# Mutational analysis of a nanobody against HPr

The site considered here, on the phosphocarrier protein HPr of *Paenibacillus*, is a largely helical surface where hydrophobic side chains lie among polar and charged ones. A binder must bury the former while compensating the latter for any water it displaces. The structures and effects described below are all computed, with no experiment behind them.

Target sequence: MEREVRVNHAEGLHARPAADIMKLAGQYQSRLSVVHGGKSANAKSMVSLLRLGVQQGQSVVVRAEGPDEEEALTALADFLEDAARSL

Starting nanobody (VHH): DVQLVESGGGLVQAGGSLGLSCAASGTISKIFLAGWYRQAPGKQREMVATSSSSGGTNYADSAKGRFTISRDNAKNTVYLQMNSLKPEDTAVYYCNYLILQPDGSLDDYWGQGTQVTVSS

Predicted complex (target, then binder):
Amino acid sequence: MEREVRVNHAEGLHARPAADIMKLAGQYQSRLSVVHGGKSANAKSMVSLLRLGVQQGQSVVVRAEGPDEEEALTALADFLEDAARSL
Amino acid sequence: DVQLVESGGGLVQAGGSLGLSCAASGTISKIFLAGWYRQAPGKQREMVATSSSSGGTNYADSAKGRFTISRDNAKNTVYLQMNSLKPEDTAVYYCNYLILQPDGSLDDYWGQGTQVTVSS
């Protein structure tokens, strides 16, 4: 399954947010990927995420496939939208 | 620095129940994702249950219908109620917190684990 989300972190998907995505994605069995500009990155790989070059305010597509895909997709989408500032 | 402390493990007969708890030392922000994991001898660590700050829960197939994850955010404590225990549930159980900080970062913490042994 997949969902389009806006990246609201001030650093976009640079070092700190990318490392946090990897930590979060590692908690799920599903394959998680982030798609931007025709490129797909494994969310469990910091190097792949950094190569996307996503800036604050840009949109990405998050994809999840696996036994916990709904929970994984929701968690990653919430983090990318900076759920802490929304709560 | 934050330390997670599990409690509630022990020896129980098959069909019995145990309640695990995980408490964080010190002041922490928001638990974005909490989870219980287990590792039996010679096996890889596997997810048992997770609870997100949005209220979503996720269970391994082996835990569905028998285990319940819950949380008390005021106490920064996460629980795992384990019912209808089987010998194959024997493992070291670990809690894990992903803490969402005010600056938007996630900090990862693991407990040292608590042994659960289910006798036949």
């Amino acid at each position: 399954m997949e969902r389009e989300v806006r990246v609201n972190h001030a650093e976009g998907l640079h070092a700190r947010p990318a490392a946090d995505i990897m930590k979060l994605a590692g908690q799920y069995q599903s394959r998680l990927s982030v798609v931007h500009g025709g490129k797909s990155a494994n969310a469990k790989s910091m190097v792949s995420l950094l190569r996307l070059g996503v800036q604050q305010g840009q949109s990405v597509v998050v994809r999840a496939e696996g036994p916990d895909e709904e929970e994984a997709l929701t968690a990653l989408a919430d983090f990318l939208e900076d759920a802490a500032r929304s709560l | 620095d934050v330390q997670l402390v599990e409690s509630g493990g022990g020896l129980v007969q098959a069909g019995g129940s145990l309640g695990l708890s995980c408490a964080a030392s010190g002041t922490i922000s928001k638990i974005f994702l909490a989870g219980w994991y287990r590792q039996a001898p010679g096996k890889q660590r596997e997810m048992v249950a997770t609870s997100s700050s949005s209220g979503g829960t996720n269970y391994a197939d082996s835990a569905k219908g028998r285990f319940t994850i819950s949380r008390d955010n005021a106490k920064n404590t996460v629980y795992l109620q384990m019912n209808s225990l089987k010998p194959e549930d024997t493992a070291v159980y670990y809690c894990n917190y992903l803490i969402l900080q005010p600056d938007g970062s996630l900090d990862d913490y693991w407990g040292q684990g608590t042994q659960v042994t289910v006798s036949s």

Residues are numbered sequentially along each chain, not by an antibody scheme. Each mutant is made from, and compared with, the leading design at that point, called the incumbent.

## Asp103→Trp

Asp103→Trp is predicted to be deleterious. This CDR3 aspartate has no persistent contact with HPr, and the tryptophan mutant cannot be placed reliably on the target, so the contacts leave the loss unexplained.

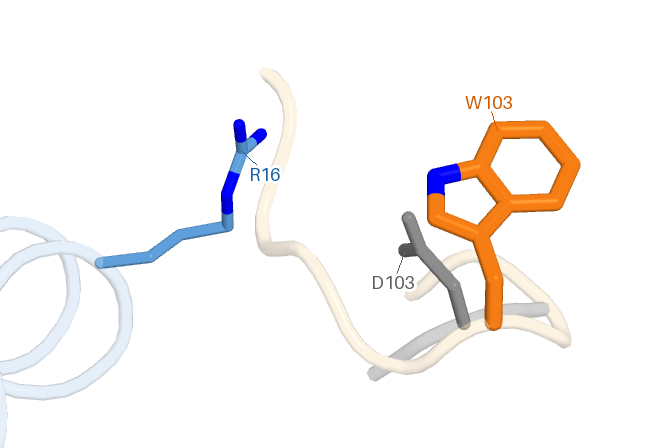
Asp103→Trp near HPr Arg16, with the old side chain in gray, the new one in orange and target residues in blue. Throughout, dashed lines are the polar contacts of just the one model drawn; the text counts only contacts that most of the models share.

## Leu98→Arg

For Leu98→Arg, the prediction is strongly deleterious. The CDR3 leucine rests against HPr Lys23 and Leu24, whereas the mutant has no dependable binding mode. Arginine probably suffers from bringing a positive charge into a hydrophobic contact beside a lysine.

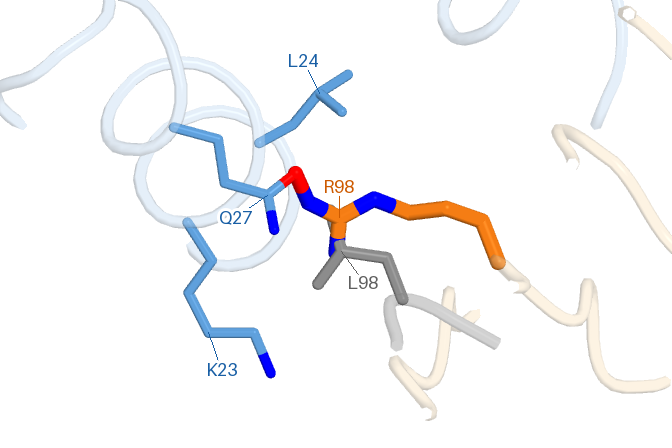
Leu98→Arg with HPr Lys23, Leu24 and Gln27.

## Phe32→Leu/Ser54→Pro

Together, Phe32→Leu/Ser54→Pro are predicted to be highly deleterious. In the incumbent, Phe32 of CDR1 lies against HPr Leu24 and Phe79, and Ser54 of CDR2 grazes HPr Asp78. The mutant's placement is uncertain; either the lost aromatic surface or proline's constraint on the backbone could be responsible.

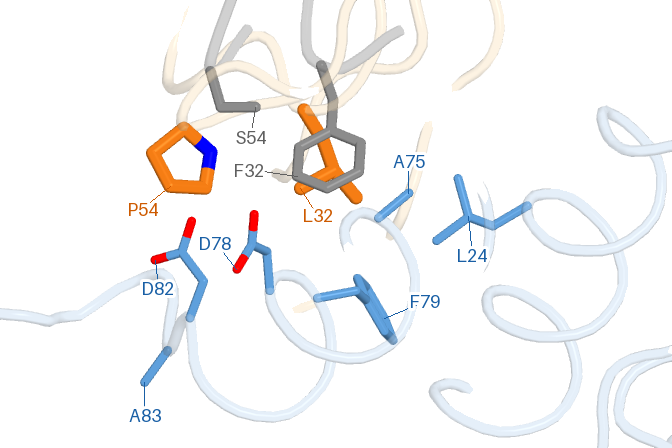
Phe32→Leu/Ser54→Pro with HPr residues including Leu24, Asp78 and Phe79.

## Phe32→Tyr/Leu33→Met

The pair Phe32→Tyr/Leu33→Met is predicted to be deleterious, with no reliable complex emerging. Tyrosine adds a hydroxyl to the ring that meets HPr Leu24 and Phe79, while flexible methionine replaces a leucine lying against HPr Gln27 and Tyr28. Their effects cannot be separated.

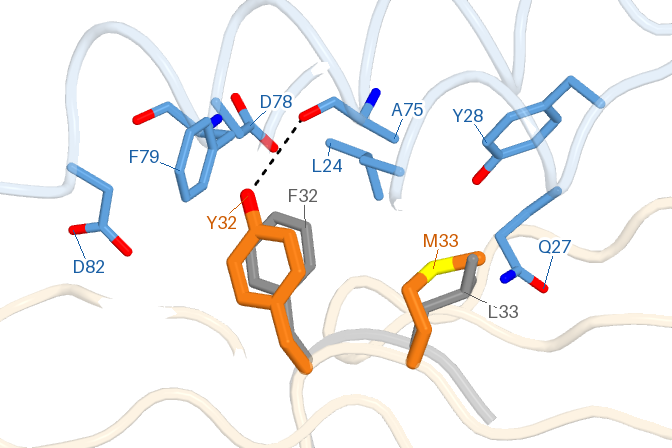
Phe32→Tyr/Leu33→Met with HPr residues including Leu24, Gln27, Tyr28 and Phe79.

## Asp108→Phe

Asp108→Phe has a deleterious predicted effect. The CDR3 aspartate only brushes HPr Lys23 and Gln27, and the mutant's orientation is unresolved. An aromatic ring may be poorly suited to these polar neighbors.

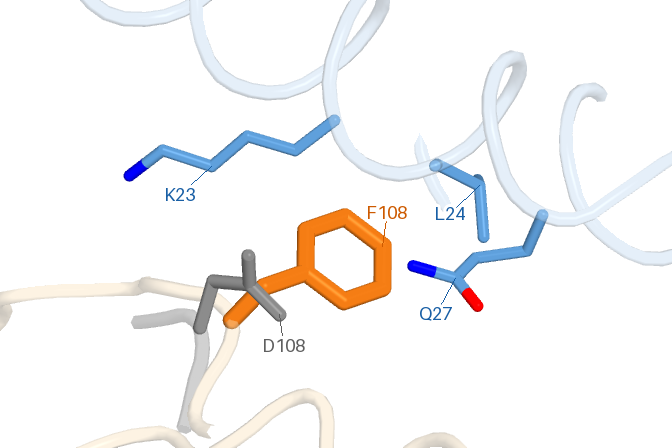
Asp108→Phe, laid onto the earlier design's pose, with HPr Lys23, Leu24 and Gln27.

## Thr57→Leu/Asn58→Met

In CDR2, Thr57→Leu/Asn58→Met is predicted to be deleterious. The original threonine skims HPr Glu71, and the asparagine sits against HPr Asp68 and Glu71. The mutant is not placed with confidence, perhaps because hydrophobic groups offer these carboxylates nothing in exchange for water.

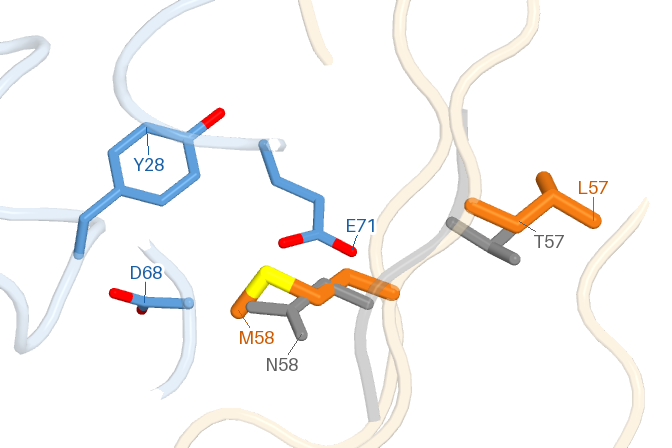
Thr57→Leu/Asn58→Met with HPr Tyr28, Asp68 and Glu71.

## Thr50→His/Asp108→Gln

Thr50→His/Asp108→Gln is predicted to be strongly beneficial and becomes the incumbent. Where Thr50 of CDR2 makes no lasting contact, histidine hydrogen-bonds to the backbone of HPr Gln27 and leans on HPr Tyr28. Gln108 remains marginal, grazing HPr Gln27.

Elsewhere, the binder's Lys30 gains a hydrogen bond to the backbone of HPr Ala84, its Phe32 meets that alanine, and its Leu100 reaches HPr Arg85. The histidine is a plausible source of the gain, but neither mutation is tested alone.

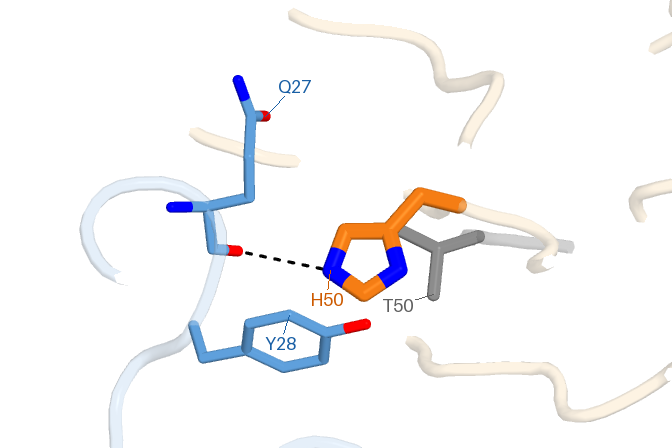
Thr50→His with HPr Gln27 and Tyr28.

## Ser105→Thr/Leu106→Asp

A large deleterious effect is predicted for Ser105→Thr/Leu106→Asp. In the incumbent's CDR3, Ser105 touches HPr Arg16, while Leu106 lies against HPr Asp20 and Phe79 and hydrogen-bonds through its backbone to HPr Asp20 and Lys23. No trustworthy arrangement is found for the mutant. A carboxylate beside the target's Asp20 is a likely liability, although the threonine may contribute.

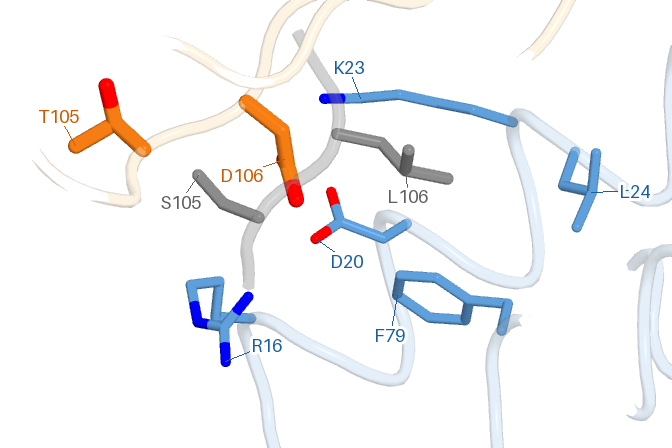
Ser105→Thr/Leu106→Asp, laid onto the earlier design's pose, with HPr Arg16, Asp20, Lys23, Leu24 and Phe79.

## Leu33→Thr

Leu33→Thr, in CDR1, is predicted to be beneficial and is carried forward. Leucine merely rests on HPr Gln27, whereas threonine hydrogen-bonds to it. The binder's His50 also gains a hydrogen bond to that glutamine, and its Ser52 bonds to and lies against HPr Tyr28.

These polar contacts apparently outweigh the losses: Lys30 and Phe32 give up their contacts with HPr Ala84, and framework Tyr37 loses its hydrogen bond to HPr Gln27.

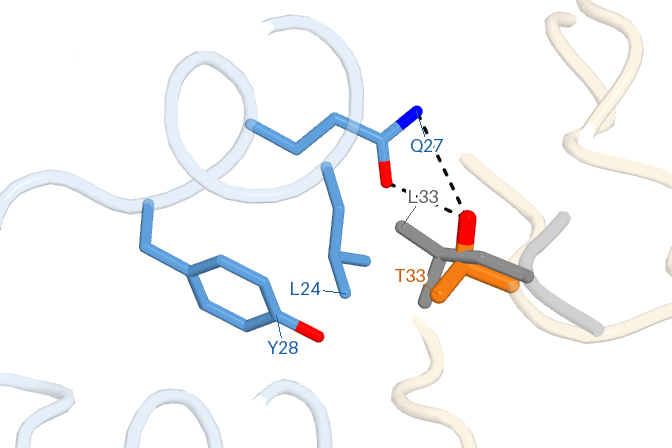
Leu33→Thr with HPr Leu24, Gln27 and Tyr28.

## Thr33→Val

Thr33→Val is predicted to be markedly deleterious. Valine has nearly threonine's shape but no hydroxyl, so it forfeits the bond to HPr Gln27 and only skims HPr Leu24 and Tyr28. Hydrogen bonds from His50 to HPr Gln27 and Ser52 to HPr Tyr28 also disappear, as does Phe32's contact with HPr Ala75.

New bonds from Asn58 to HPr Asp68 and Gln108 to HPr Gln27 do not compensate. Threonine's advantage therefore seems to come from its hydroxyl rather than its small size alone.

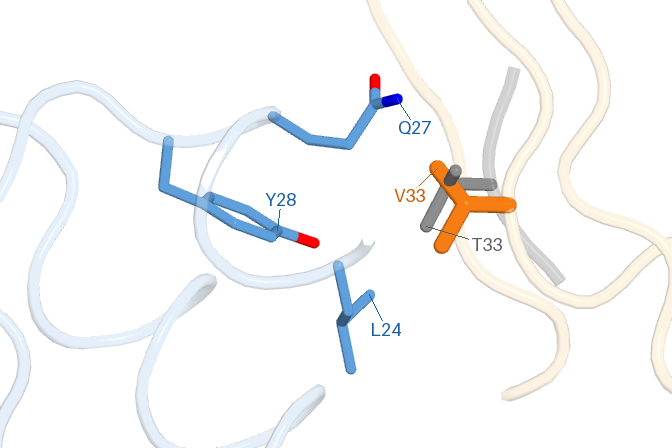
Thr33→Val with HPr Leu24, Gln27 and Tyr28.

## Leu106→Val

Shortening a side chain with Leu106→Val is predicted to be severely deleterious. The incumbent's leucine now contacts HPr Leu24 as well as Asp20 and Phe79, and the mutant has no well-defined placement. Valine may be too short to fill this space, or its β-branch may disturb the backbone hydrogen bonds.

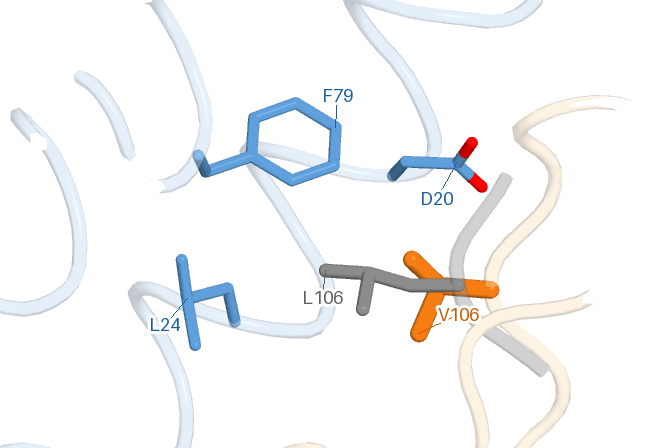
Leu106→Val with HPr Asp20, Leu24 and Phe79.

## Pro102→Trp

With Pro102→Trp the predicted effect is beneficial, and this mutant becomes the incumbent. The CDR3 proline has no consistent partner, while tryptophan reaches HPr Leu87. The indole probably extends the buried hydrophobic surface, and it does so without displacing existing contacts.

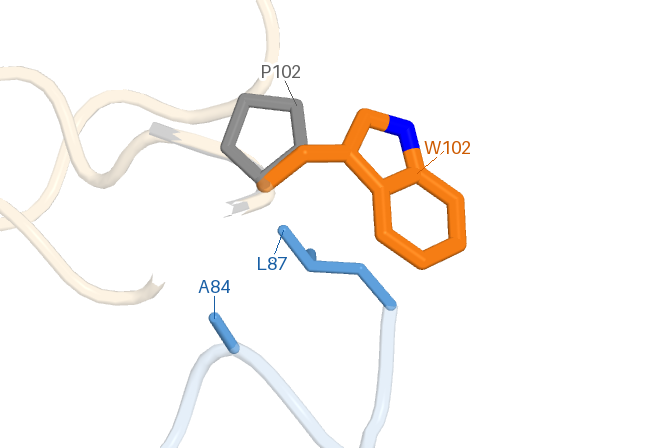
Pro102→Trp with HPr Ala84 and Leu87.

## Leu106→Arg

Leu106→Arg is predicted to be strongly deleterious. Arginine could in principle pair with HPr Asp20, yet no credible complex results. Leucine's fit against HPr Leu24 and Phe79 appears to matter more than charge complementarity.

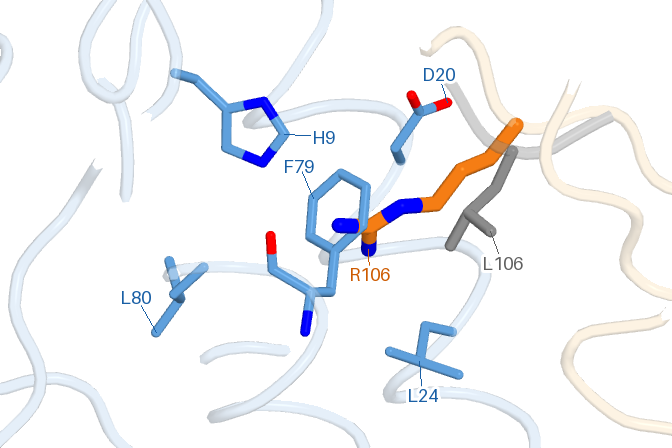
Leu106→Arg, laid onto the earlier design's pose, with HPr residues including Asp20, Leu24 and Phe79.

## Leu106→Lys

The prediction for Leu106→Lys is highly deleterious, and the binding mode is again uncertain. Lysine's methylenes seem a poor substitute for leucine against HPr Leu24 and Phe79. Taken with valine, arginine and aspartate, this suggests a need for both leucine's shape and its hydrophobicity.

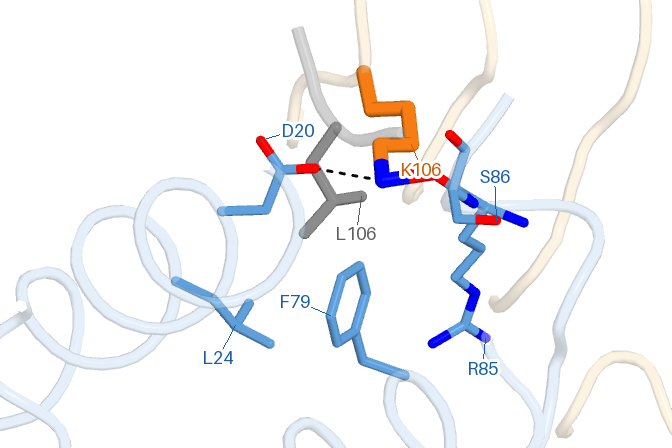
Leu106→Lys with HPr residues including Asp20, Leu24 and Phe79.

## His50→Thr/Gln101→Leu

His50→Thr/Gln101→Leu is predicted to be substantially deleterious. Threonine only grazes HPr Gln27, giving up histidine's hydrogen bond and its contact with HPr Tyr28. The binder's Ser52 also loses that tyrosine, and its Phe32 loses HPr Ala75. Position 101 in CDR3 stays peripheral, brushing HPr Arg85 instead of Ala84 and Leu87.

Renewed contacts from Lys30 and Phe32 to HPr Ala84, and from Leu100 to HPr Arg85, do not offset this. The result supports a role for His50 without isolating it.

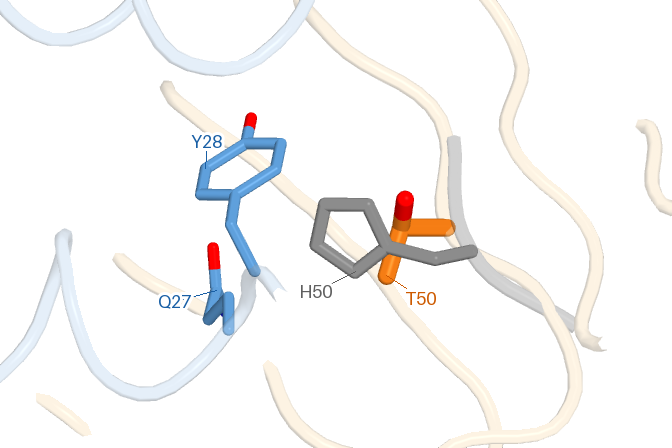
His50→Thr with HPr Gln27 and Tyr28.

## Ser105→Asn

Ser105→Asn carries a deleterious prediction. Both side chains lie against HPr Arg16, and the binder's Asp107 even gains a salt bridge to that arginine, while its Lys30 loses contact with HPr Leu87. These changes do not clearly account for the decline.

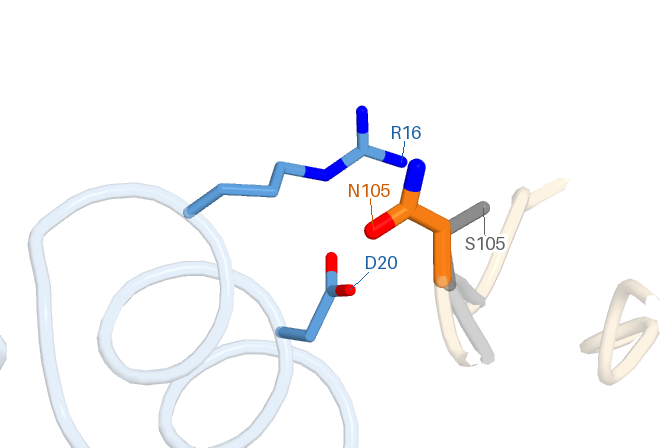
Ser105→Asn with HPr Arg16 and Asp20.

## Ser52→Phe

Ser52→Phe is predicted to be severely deleterious. This CDR2 serine nestles against HPr Tyr28 and Glu71, hydrogen-bonding to the tyrosine and to the glutamate's backbone. The mutant cannot be positioned reliably, probably because phenylalanine lacks the hydroxyl and crowds the space.

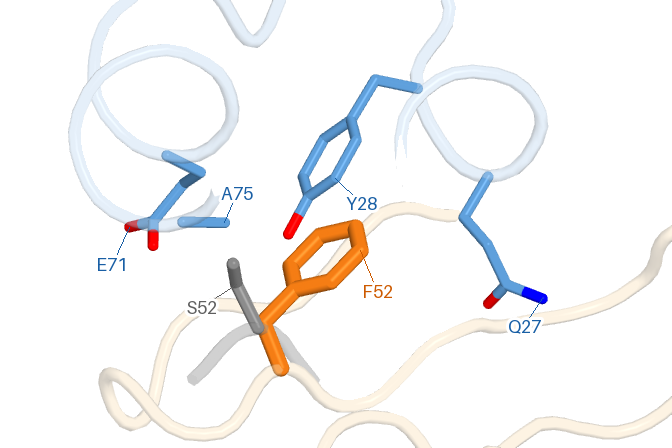
Ser52→Phe with HPr Gln27, Tyr28, Glu71 and Ala75.

## The resulting design

The best design carries Leu33→Thr/Thr50→His/Pro102→Trp/Asp108→Gln. Relative to the starting nanobody, the combination is predicted to be strongly beneficial, and its interface is modelled with confidence.

Final sequence: DVQLVESGGGLVQAGGSLGLSCAASGTISKIFTAGWYRQAPGKQREMVAHSSSSGGTNYADSAKGRFTISRDNAKNTVYLQMNSLKPEDTAVYYCNYLILQWDGSLDQYWGQGTQVTVSS

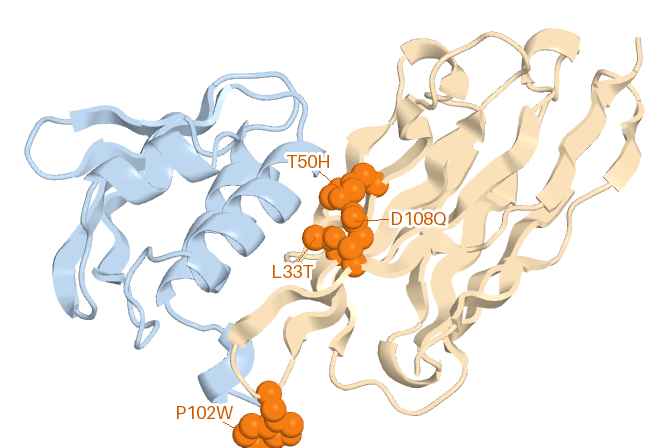
The final complex, with HPr in pale blue, the nanobody in pale orange and side chains that differ from the start as orange spheres.

## What HPr asks of a binder

The predictions favor a hydrophobic center over HPr Leu24 and Phe79, supplied by the binder's Phe32, Leu98 and Leu106. Leucine is preferred to every alternative tried at 98 and 106, and the latter also bonds through its backbone to HPr Asp20 and Lys23. The evidence for Phe32 rests on double mutants. At the edge, a large aromatic at 102 usefully covers HPr Leu87.

Around HPr Gln27 and Tyr28, the predictions favor hydrogen-bonding side chains: small hydroxyl residues at binder positions 33 and 52, and probably histidine at 50, with Asn96 also bonding to the glutamine. Serine is preferred to asparagine at 105, beside HPr Arg16.

They disfavor charge at 98 or 106, a shorter side chain at 106, loss of the hydroxyl at 33, aromatic bulk at 52, 103 or 108, and the paired hydrophobic substitutions at 57 and 58, which face HPr Asp68 and Glu71.